# Designing a minibinder against an HTH cro/C1-type domain-containing protein

Target, an HTH cro/C1-type domain-containing protein: MPIAVDIDVMLAKRKMSVGELAERVGITPANLAVLKNGRAKAVRFSTLTALCQVLDCQPGDLLRWESGHPADPRDPAETAAAVESGTP

Starting binder: SLQRKIRAALDLLDISEGMSAEELYNIQYNGLKSWFGMSDEQIAREVEGHRDAIREVIEVYKRTGAASEELIRELESLLRMVEAVVARLRRRLQ

The two are predicted to dock like this:
Amino acid sequence: MPIAVDIDVMLAKRKMSVGELAERVGITPANLAVLKNGRAKAVRFSTLTALCQVLDCQPGDLLRWESGHPADPRDPAETAAAVESGTP
Amino acid sequence: SLQRKIRAALDLLDISEGMSAEELYNIQYNGLKSWFGMSDEQIAREVEGHRDAIREVIEVYKRTGAASEELIRELESLLRMVEAVVARLRRRLQ
């Protein structure tokens, strides 16, 4: 599965609207709508840099790779991740 | 400025890769409506701004020779897709 851009968590953590993000990054609202959708196929490193600067975060906070969805719509990571994944 | 228009066009080319006009319409309409709180008229004007920027960028690249023929063909394909999105947005307003 492809890597996806996911800005929703950081927007929520910083309590920042998409309009404020677009203005501060210098990206058009129409382009940010496509990017925020999570289906973008590419993003420039310069755009990632601006996002990280404005949201005060790391690129890893904005990029996800999804191997598959859990069976439970609730996030099973809180219940079983430390035991079943075998990693800290 | 021309630099901002170039960036907007090239960014859209990258982030919309592989999308149909229908997918792009749905993503842009829903996102601009729900996330940015735009009216249907504001959405049409926003996307028309992109259409106009892409047209200008293509014209400049053709005039100056600053872009490969492949990039110009990609931008022309993007322009047709964005024109279809604009047409659909304007039909919604009728």

Nothing here was measured experimentally; the structures and the effects on binding are all computational predictions.

## Round 1: R7F + L32A

The predicted consequence of R7F + L32A was much weaker binding, so the starting design remained the incumbent. Binder Arg7, in helix 1, had only grazed target Thr47, whereas binder Leu32, in helix 2, had rested against target Pro29 and Ala30. The variant could not be placed reliably on the target. Alanine probably covered that nonpolar patch poorly, although the two mutations were not separated.

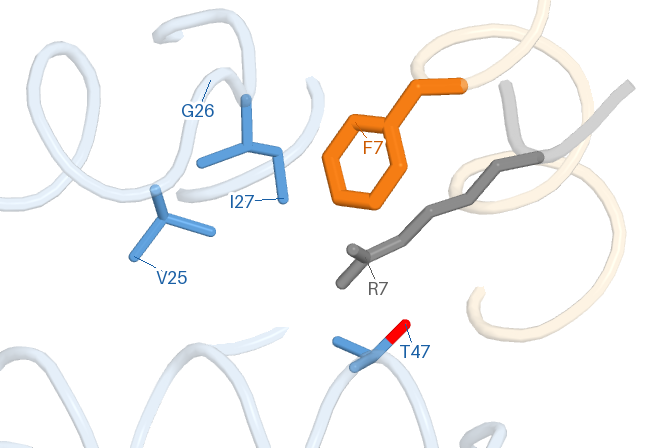
R7F beside target Val25, Gly26, Ile27 and Thr47, with the old side chain gray, the new one orange and target residues blue. Here and below, any dashes link polar atoms that lie close in one sampled model; the text follows the consensus of the predictions, so the two can differ.

## Round 2: I27R

The I27R variant was expected to bind far more weakly than the incumbent and was dropped. Binder Ile27, in helix 2, had touched target Val34 and Asn37. With arginine, no dependable binding mode emerged, which suggested that a long, charged side chain was a poor partner for the valine.

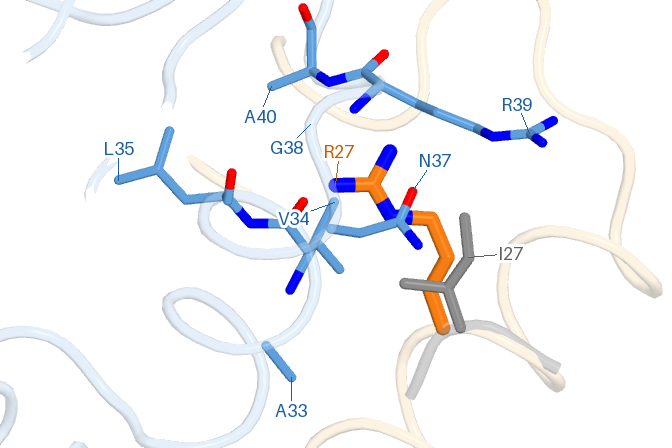
I27R laid onto the earlier design's pose, near target Val34, Asn37 and Arg39.

## Round 3: M38V

Relative to the incumbent, M38V was predicted to disfavor complex formation and was not kept. Binder Met38 had reached from a loop to target Pro29, while valine made no consistent contact. The branched side chain was presumably too short to reach the proline ring.

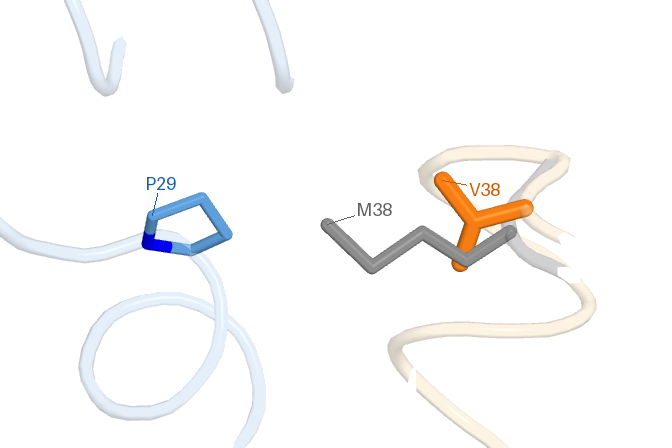
M38V beside target Pro29.

## Round 4: D14A + L32P

D14A + L32P greatly weakened computed binding, and the incumbent stayed. Binder Asp14, in helix 1, had formed a salt bridge with target Arg44, and binder Leu32 had covered target Pro29 and Ala30. The variant's position on the target was uncertain. Proline lacks a backbone amide hydrogen and may have distorted helix 2, but neither mutation was tested alone.

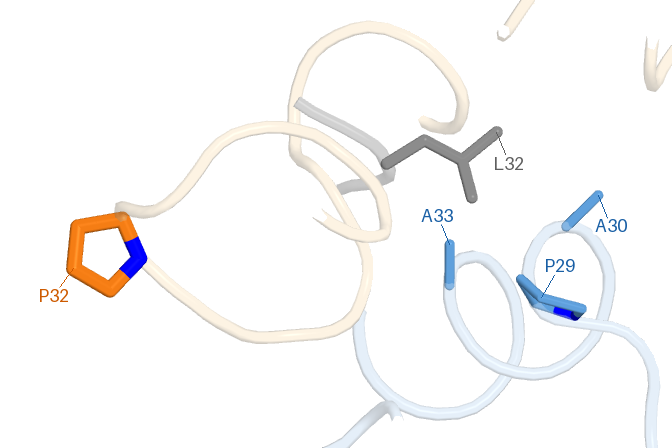
L32P laid onto the earlier design's pose, near target Pro29, Ala30 and Ala33.

## Round 5: H50Q

The H50Q variant was expected to bind more strongly and became the incumbent. Binder His50, in helix 3, had hydrogen-bonded to target Thr28 and lain against Thr28, Ala30 and Asn31. Glutamine instead hydrogen-bonded to target Asn31. Its flexible amide, both donor and acceptor, may have suited this polar spot better than a rigid ring.

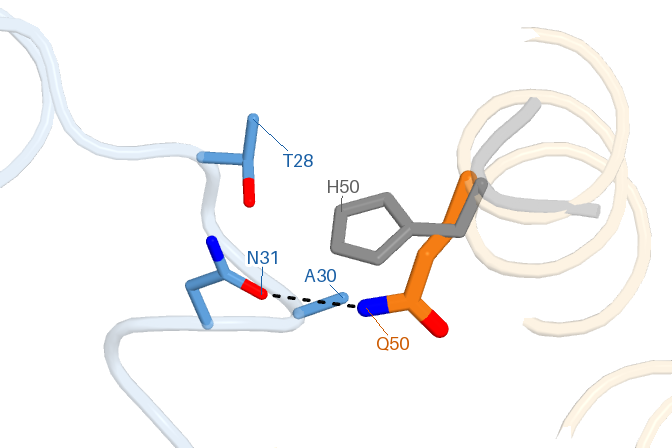
H50Q beside target Thr28, Ala30 and Asn31.

## Round 6: M19G + Q28M

Relative to the incumbent, M19G + Q28M strongly disfavored the modelled complex and was discarded. Binder Met19, in a loop, and Gln28, in helix 2, had both touched target Val34. Met28 kept that contact, but Gly19 lost it. Elsewhere, hydrogen bonds to target Lys41 and Thr28 appeared, while packing on Ala42 and Leu35 was lost. Glycine may have uncovered the valine and loosened the loop, though its effect was not isolated.

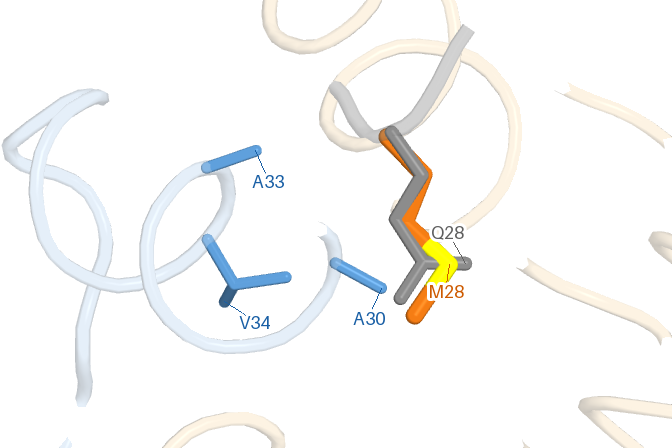
Q28M beside target Ala30, Ala33 and Val34.

## Round 7: F36V + E46F

The predicted consequence of F36V + E46F was a large loss of binding, leaving the incumbent in place. Binder Phe36, in helix 2, had spanned target Val18, Gly19, Pro29 and Leu32. Binder Glu46, in helix 3, had lain against target Pro29 and Ala30 and hydrogen-bonded to the latter's backbone. No reliable complex emerged. Either mutation could have been responsible, since valine covers less surface than a ring and a phenylalanine side chain cannot make that bond.

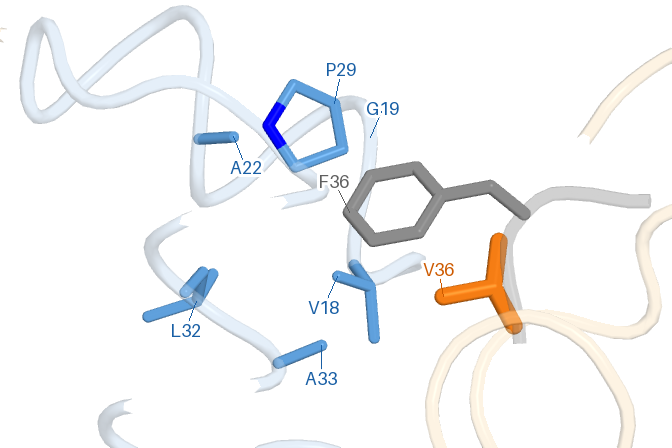
F36V among target Val18, Gly19, Pro29 and Leu32.

## Round 8: M19Y + I27N

The M19Y + I27N variant was expected to bind more weakly than the incumbent and was set aside. Binder Tyr19 retained target Val34, added Lys41 and hydrogen-bonded to the Arg39 backbone. Binder Asn27, however, only skimmed the surface where isoleucine had packed against target Val34 and Asn37, and contacts with target Ala42 and Leu35 disappeared elsewhere. The lost nonpolar packing plausibly outweighed whatever tyrosine offered.

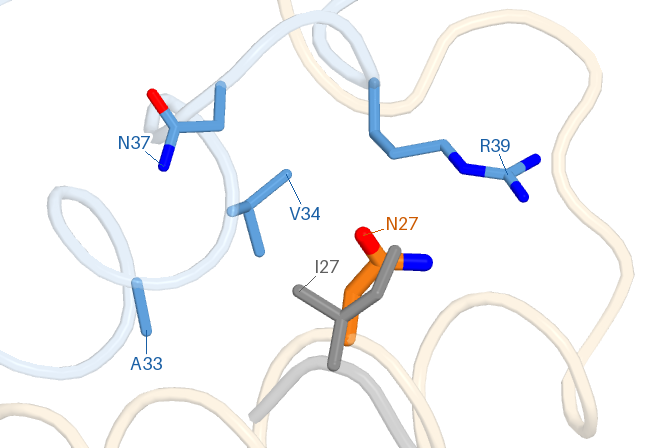
I27N beside target Ala33, Val34, Asn37 and Arg39.

## Round 9: L32E + F36M

Compared with the incumbent, L32E + F36M was predicted to disfavor the complex heavily and was dropped. Binder Leu32 had covered target Pro29, Ala30 and Ala33, and binder Phe36 the adjoining patch around target Val18. The variant had no well-defined placement. Burying a carboxylate on nonpolar surface was a likely cost, perhaps compounded by losing the ring.

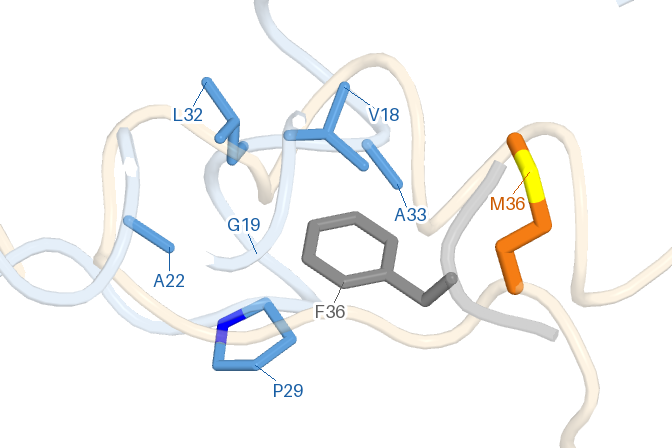
F36M laid onto the earlier design's pose, near target Val18, Gly19, Pro29 and Leu32.

## Round 10: R7D + E17Q

R7D + E17Q strengthened predicted binding, and both mutations were carried forward. Binder Arg7 had hardly reached target Ser46, whereas Asp7 formed a salt bridge with target Arg44, and binder Asp14 lost its own bridge to that arginine. Binder loop residue 17 only brushed target Lys41 and Ala42 before and after. Reversing the charge near the arginine was the likelier explanation, though the pair was not separated.

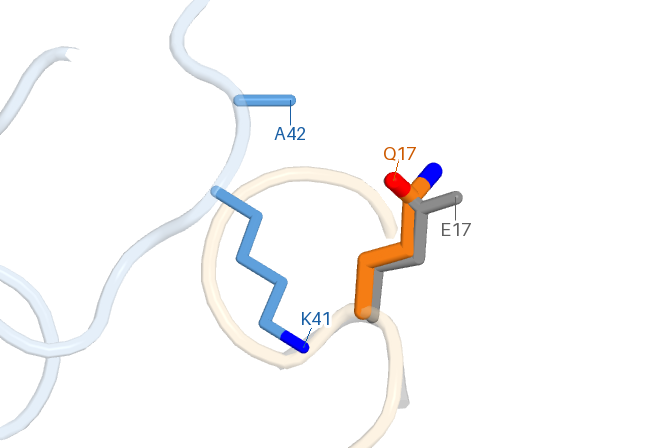
E17Q beside target Lys41 and Ala42.

## Round 11: I15Y + I27L

The I15Y + I27L variant was expected to show weaker binding than the incumbent and was not kept. Binder Ile15, in helix 1, had nestled among target Asn31, Val34, Leu35 and Ala40. Tyrosine kept these and added target Ile27, Val43 and a backbone hydrogen bond with Lys41. Binder Leu27 touched target Asn37 and Arg39, but both it and binder Met19 lost target Val34. A wider footprint apparently did not compensate for poorer coverage of that valine.

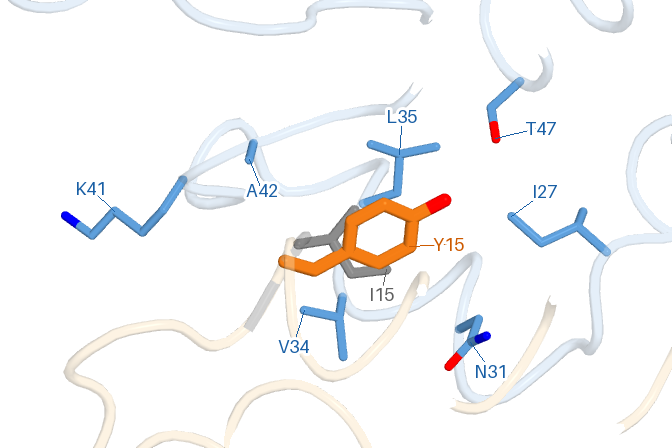
I15Y among target Ile27, Asn31, Val34, Leu35 and Lys41.

## Round 12: Q28H

Relative to the incumbent, Q28H was computed to disfavor complex formation and was discarded. Binder Gln28 had leaned on target Val34, whereas histidine met Ala30 instead. Binder Glu23 gained a salt bridge with target Arg39, but this seemingly did not repay the loss at the valine.

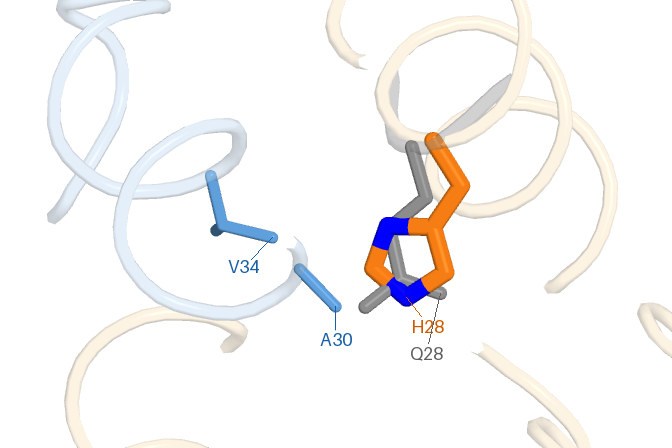
Q28H beside target Ala30 and Val34.

## Round 13: Q50E + L71E

Q50E + L71E roughly preserved predicted binding, and the incumbent stayed. Binder Glu50 only grazed target Ala30 and Asn31, without glutamine's hydrogen bond, and binder Leu12 also lost contact with that asparagine. Binder residue 71, in helix 4, had no lasting target contact in either form. The contacts did not explain why these losses cost so little.

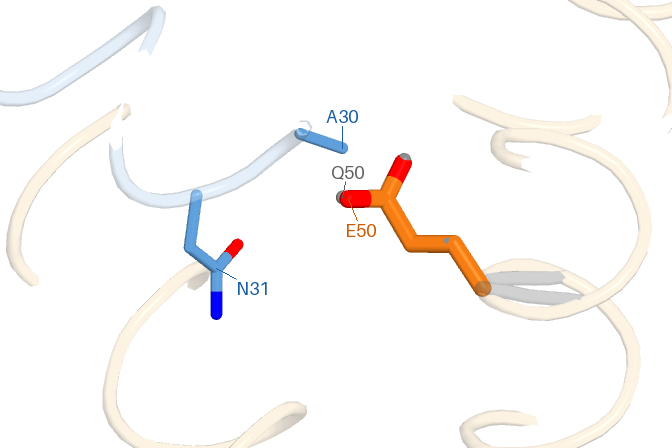
Q50E beside target Ala30 and Asn31, with the old binder laid onto the new pose.

## Round 14: F36Y + E46Y

The F36Y + E46Y variant was expected to bind much more weakly than the incumbent and was dropped. Binder Tyr36 kept target Val18, Gly19 and Pro29 but lost Ala22 and Leu32. Binder Tyr46 still touched target Pro29 and Ala30, without the backbone hydrogen bond. Helix 1 contacts also shifted, with gains at target Arg44 and losses at Thr47, Ala42 and Leu35. A hydroxyl on nonpolar surface and the missing backbone bond were both plausible costs.

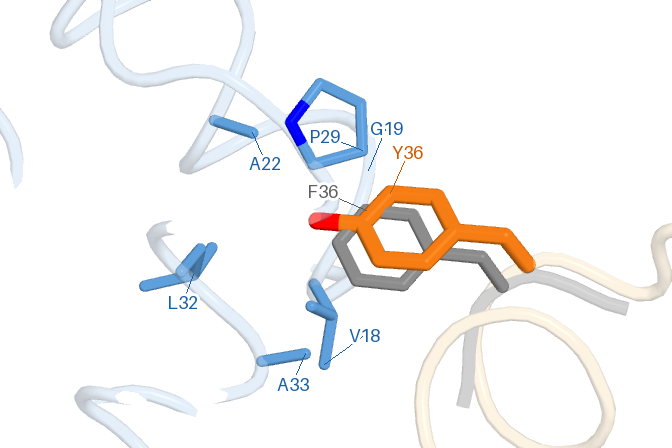
F36Y among target Val18, Gly19, Ala22, Pro29 and Leu32.

## Round 15: D14A + Q28M

Relative to the incumbent, D14A + Q28M was predicted to favor complex formation, and both mutations were kept. Binder Ala14 still touched target Ala42, binder Met28 still touched target Val34, and binder Gln50 gained packing and a hydrogen bond with target Thr28. Methionine may have suited the valine better than an amide did, while binder Asp14 no longer had a salt bridge to lose. In hindsight, this pointed toward L32P and M19G as the liabilities in rounds 4 and 6, although the backgrounds differed.

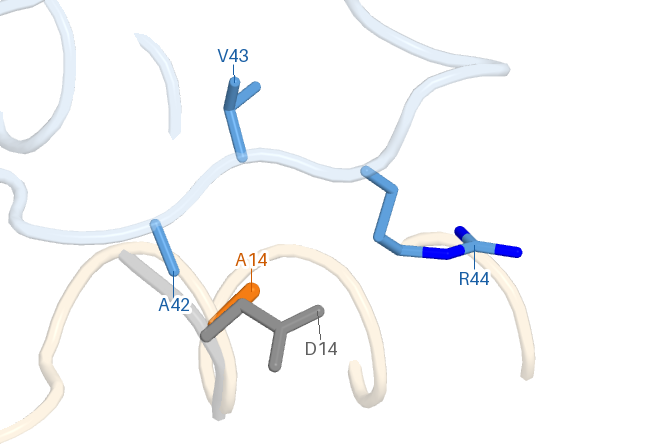
D14A beside target Ala42, Val43 and Arg44.

## Round 16: D7N + F36M

The computed consequence of D7N + F36M was weakened binding, so the incumbent remained. Binder Asn7 kept a backbone hydrogen bond to target Arg44 but, being neutral, lost the salt bridge. Binder Met36 retained target Val18, Pro29 and Leu32 while giving up Gly19 and Ala22. The missing charge, the narrower side chain or both could have accounted for this.

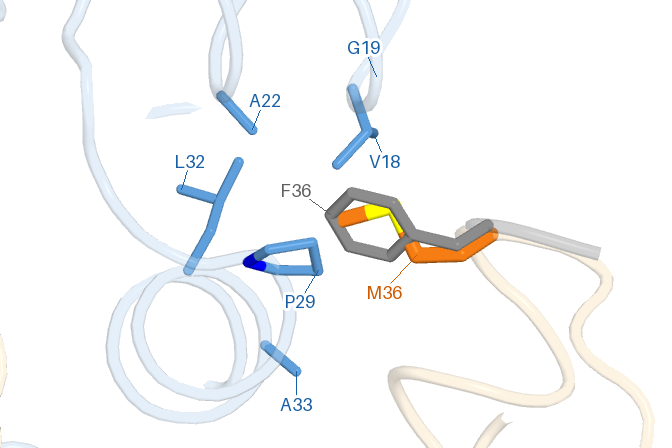
F36M among target Val18, Gly19, Ala22, Pro29 and Leu32.

## Round 17: L10Y + D11Y

The L10Y + D11Y variant was expected to bind far more weakly than the incumbent and was set aside. In helix 1, binder Leu10 had lain along target Arg44, which Tyr10 scarcely reached. Binder Tyr11 kept a hydrogen bond to target Thr47 and spread over Ile27, Asn31, Val43 and Arg44, but lost aspartate's salt bridge to the arginine. Binder Asp7, Leu12 and Ala14 each lost a contact too, suggesting that two bulky rings disturbed the seating of the helix.

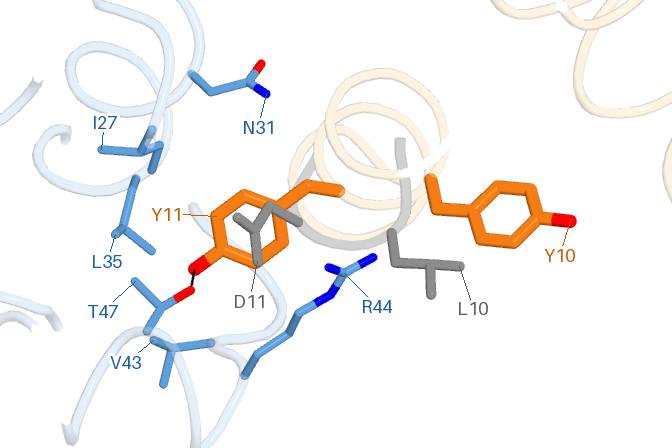
L10Y + D11Y beside target Ile27, Asn31, Val43, Arg44 and Thr47.

## Round 18: D11Q + W35Y

Relative to the incumbent, D11Q + W35Y left predicted complex formation about unchanged and was not adopted. Binder Gln11 hydrogen-bonded to target Asn31 instead of Thr47, and both salt bridges to target Arg44 disappeared. In helix 2, binder Tyr35 kept tryptophan's contacts with target Val18, Ala33 and Lys36 but lost Asn37. New packing of binder Ala14 and Ile15 against target Val43 may have helped offset these losses.

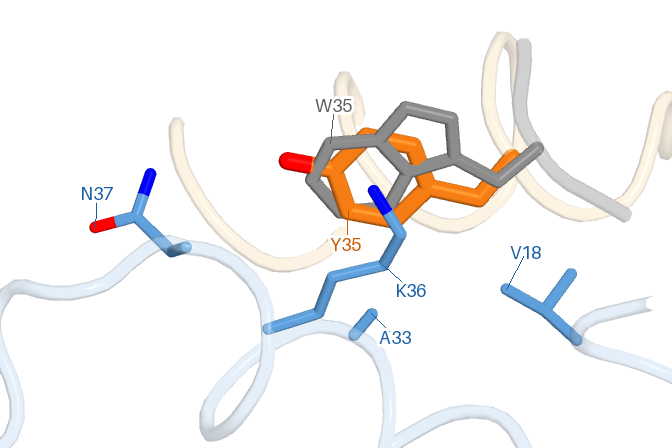
W35Y beside target Val18, Ala33, Lys36 and Asn37.

## The overall best design

The best design came from round 15 and carried R7D + D14A + E17Q + Q28M + H50Q. It was predicted to bind far better than the start, with a confidently modelled interface.

Final binder: SLQRKIDAALDLLAISQGMSAEELYNIMYNGLKSWFGMSDEQIAREVEGQRDAIREVIEVYKRTGAASEELIRELESLLRMVEAVVARLRRRLQ

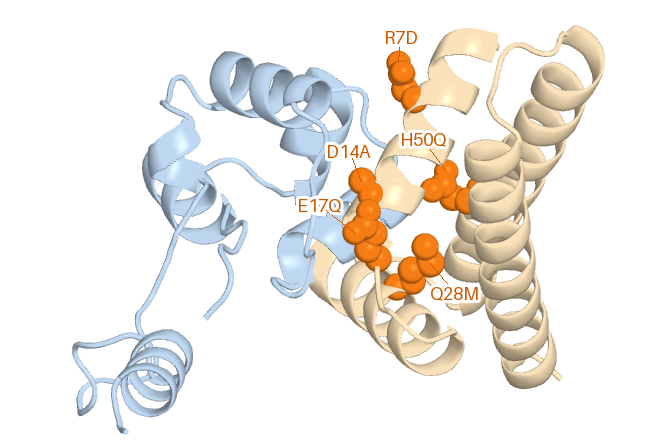
The whole final complex, with the target pale blue, the binder pale orange and the side chains that differ from the start as orange spheres.

## What this target wants from a binder

The predictions favored nonpolar coverage of two neighboring patches. Around target Val34, they favored binder Ile15, Met19, Leu24, Ile27 and Met28. Around target Pro29 and Val18, they favored binder Leu32, Phe36 and the long Met38, alongside an aromatic ring at position 35, where tyrosine was tolerated in one pair. Every replacement of binder Leu32 or Phe36 fared worse, though always in company with another mutation.

Among polar contacts, the predictions favored binder Glu46 bonding to the backbone of target Ala30, and glutamine over histidine at binder position 50, near target Thr28 and Asn31; glutamate there fared about as well as glutamine in one pair. At target Arg44 they favored the acidic binder Asp7 and Asp11 with Leu10 alongside, although one variant held level without either salt bridge.

The predictions argued against arginine at binder position 27, histidine at 28 and valine at 38, each tested alone. With less certainty about the individual causes, they also argued against glycine at binder position 19, alanine, proline or glutamate at 32, aromatic rings at 46, and tyrosines along the contact face of helix 1. Side chains that preserved the existing fit generally fared better than those that merely touched more of the target.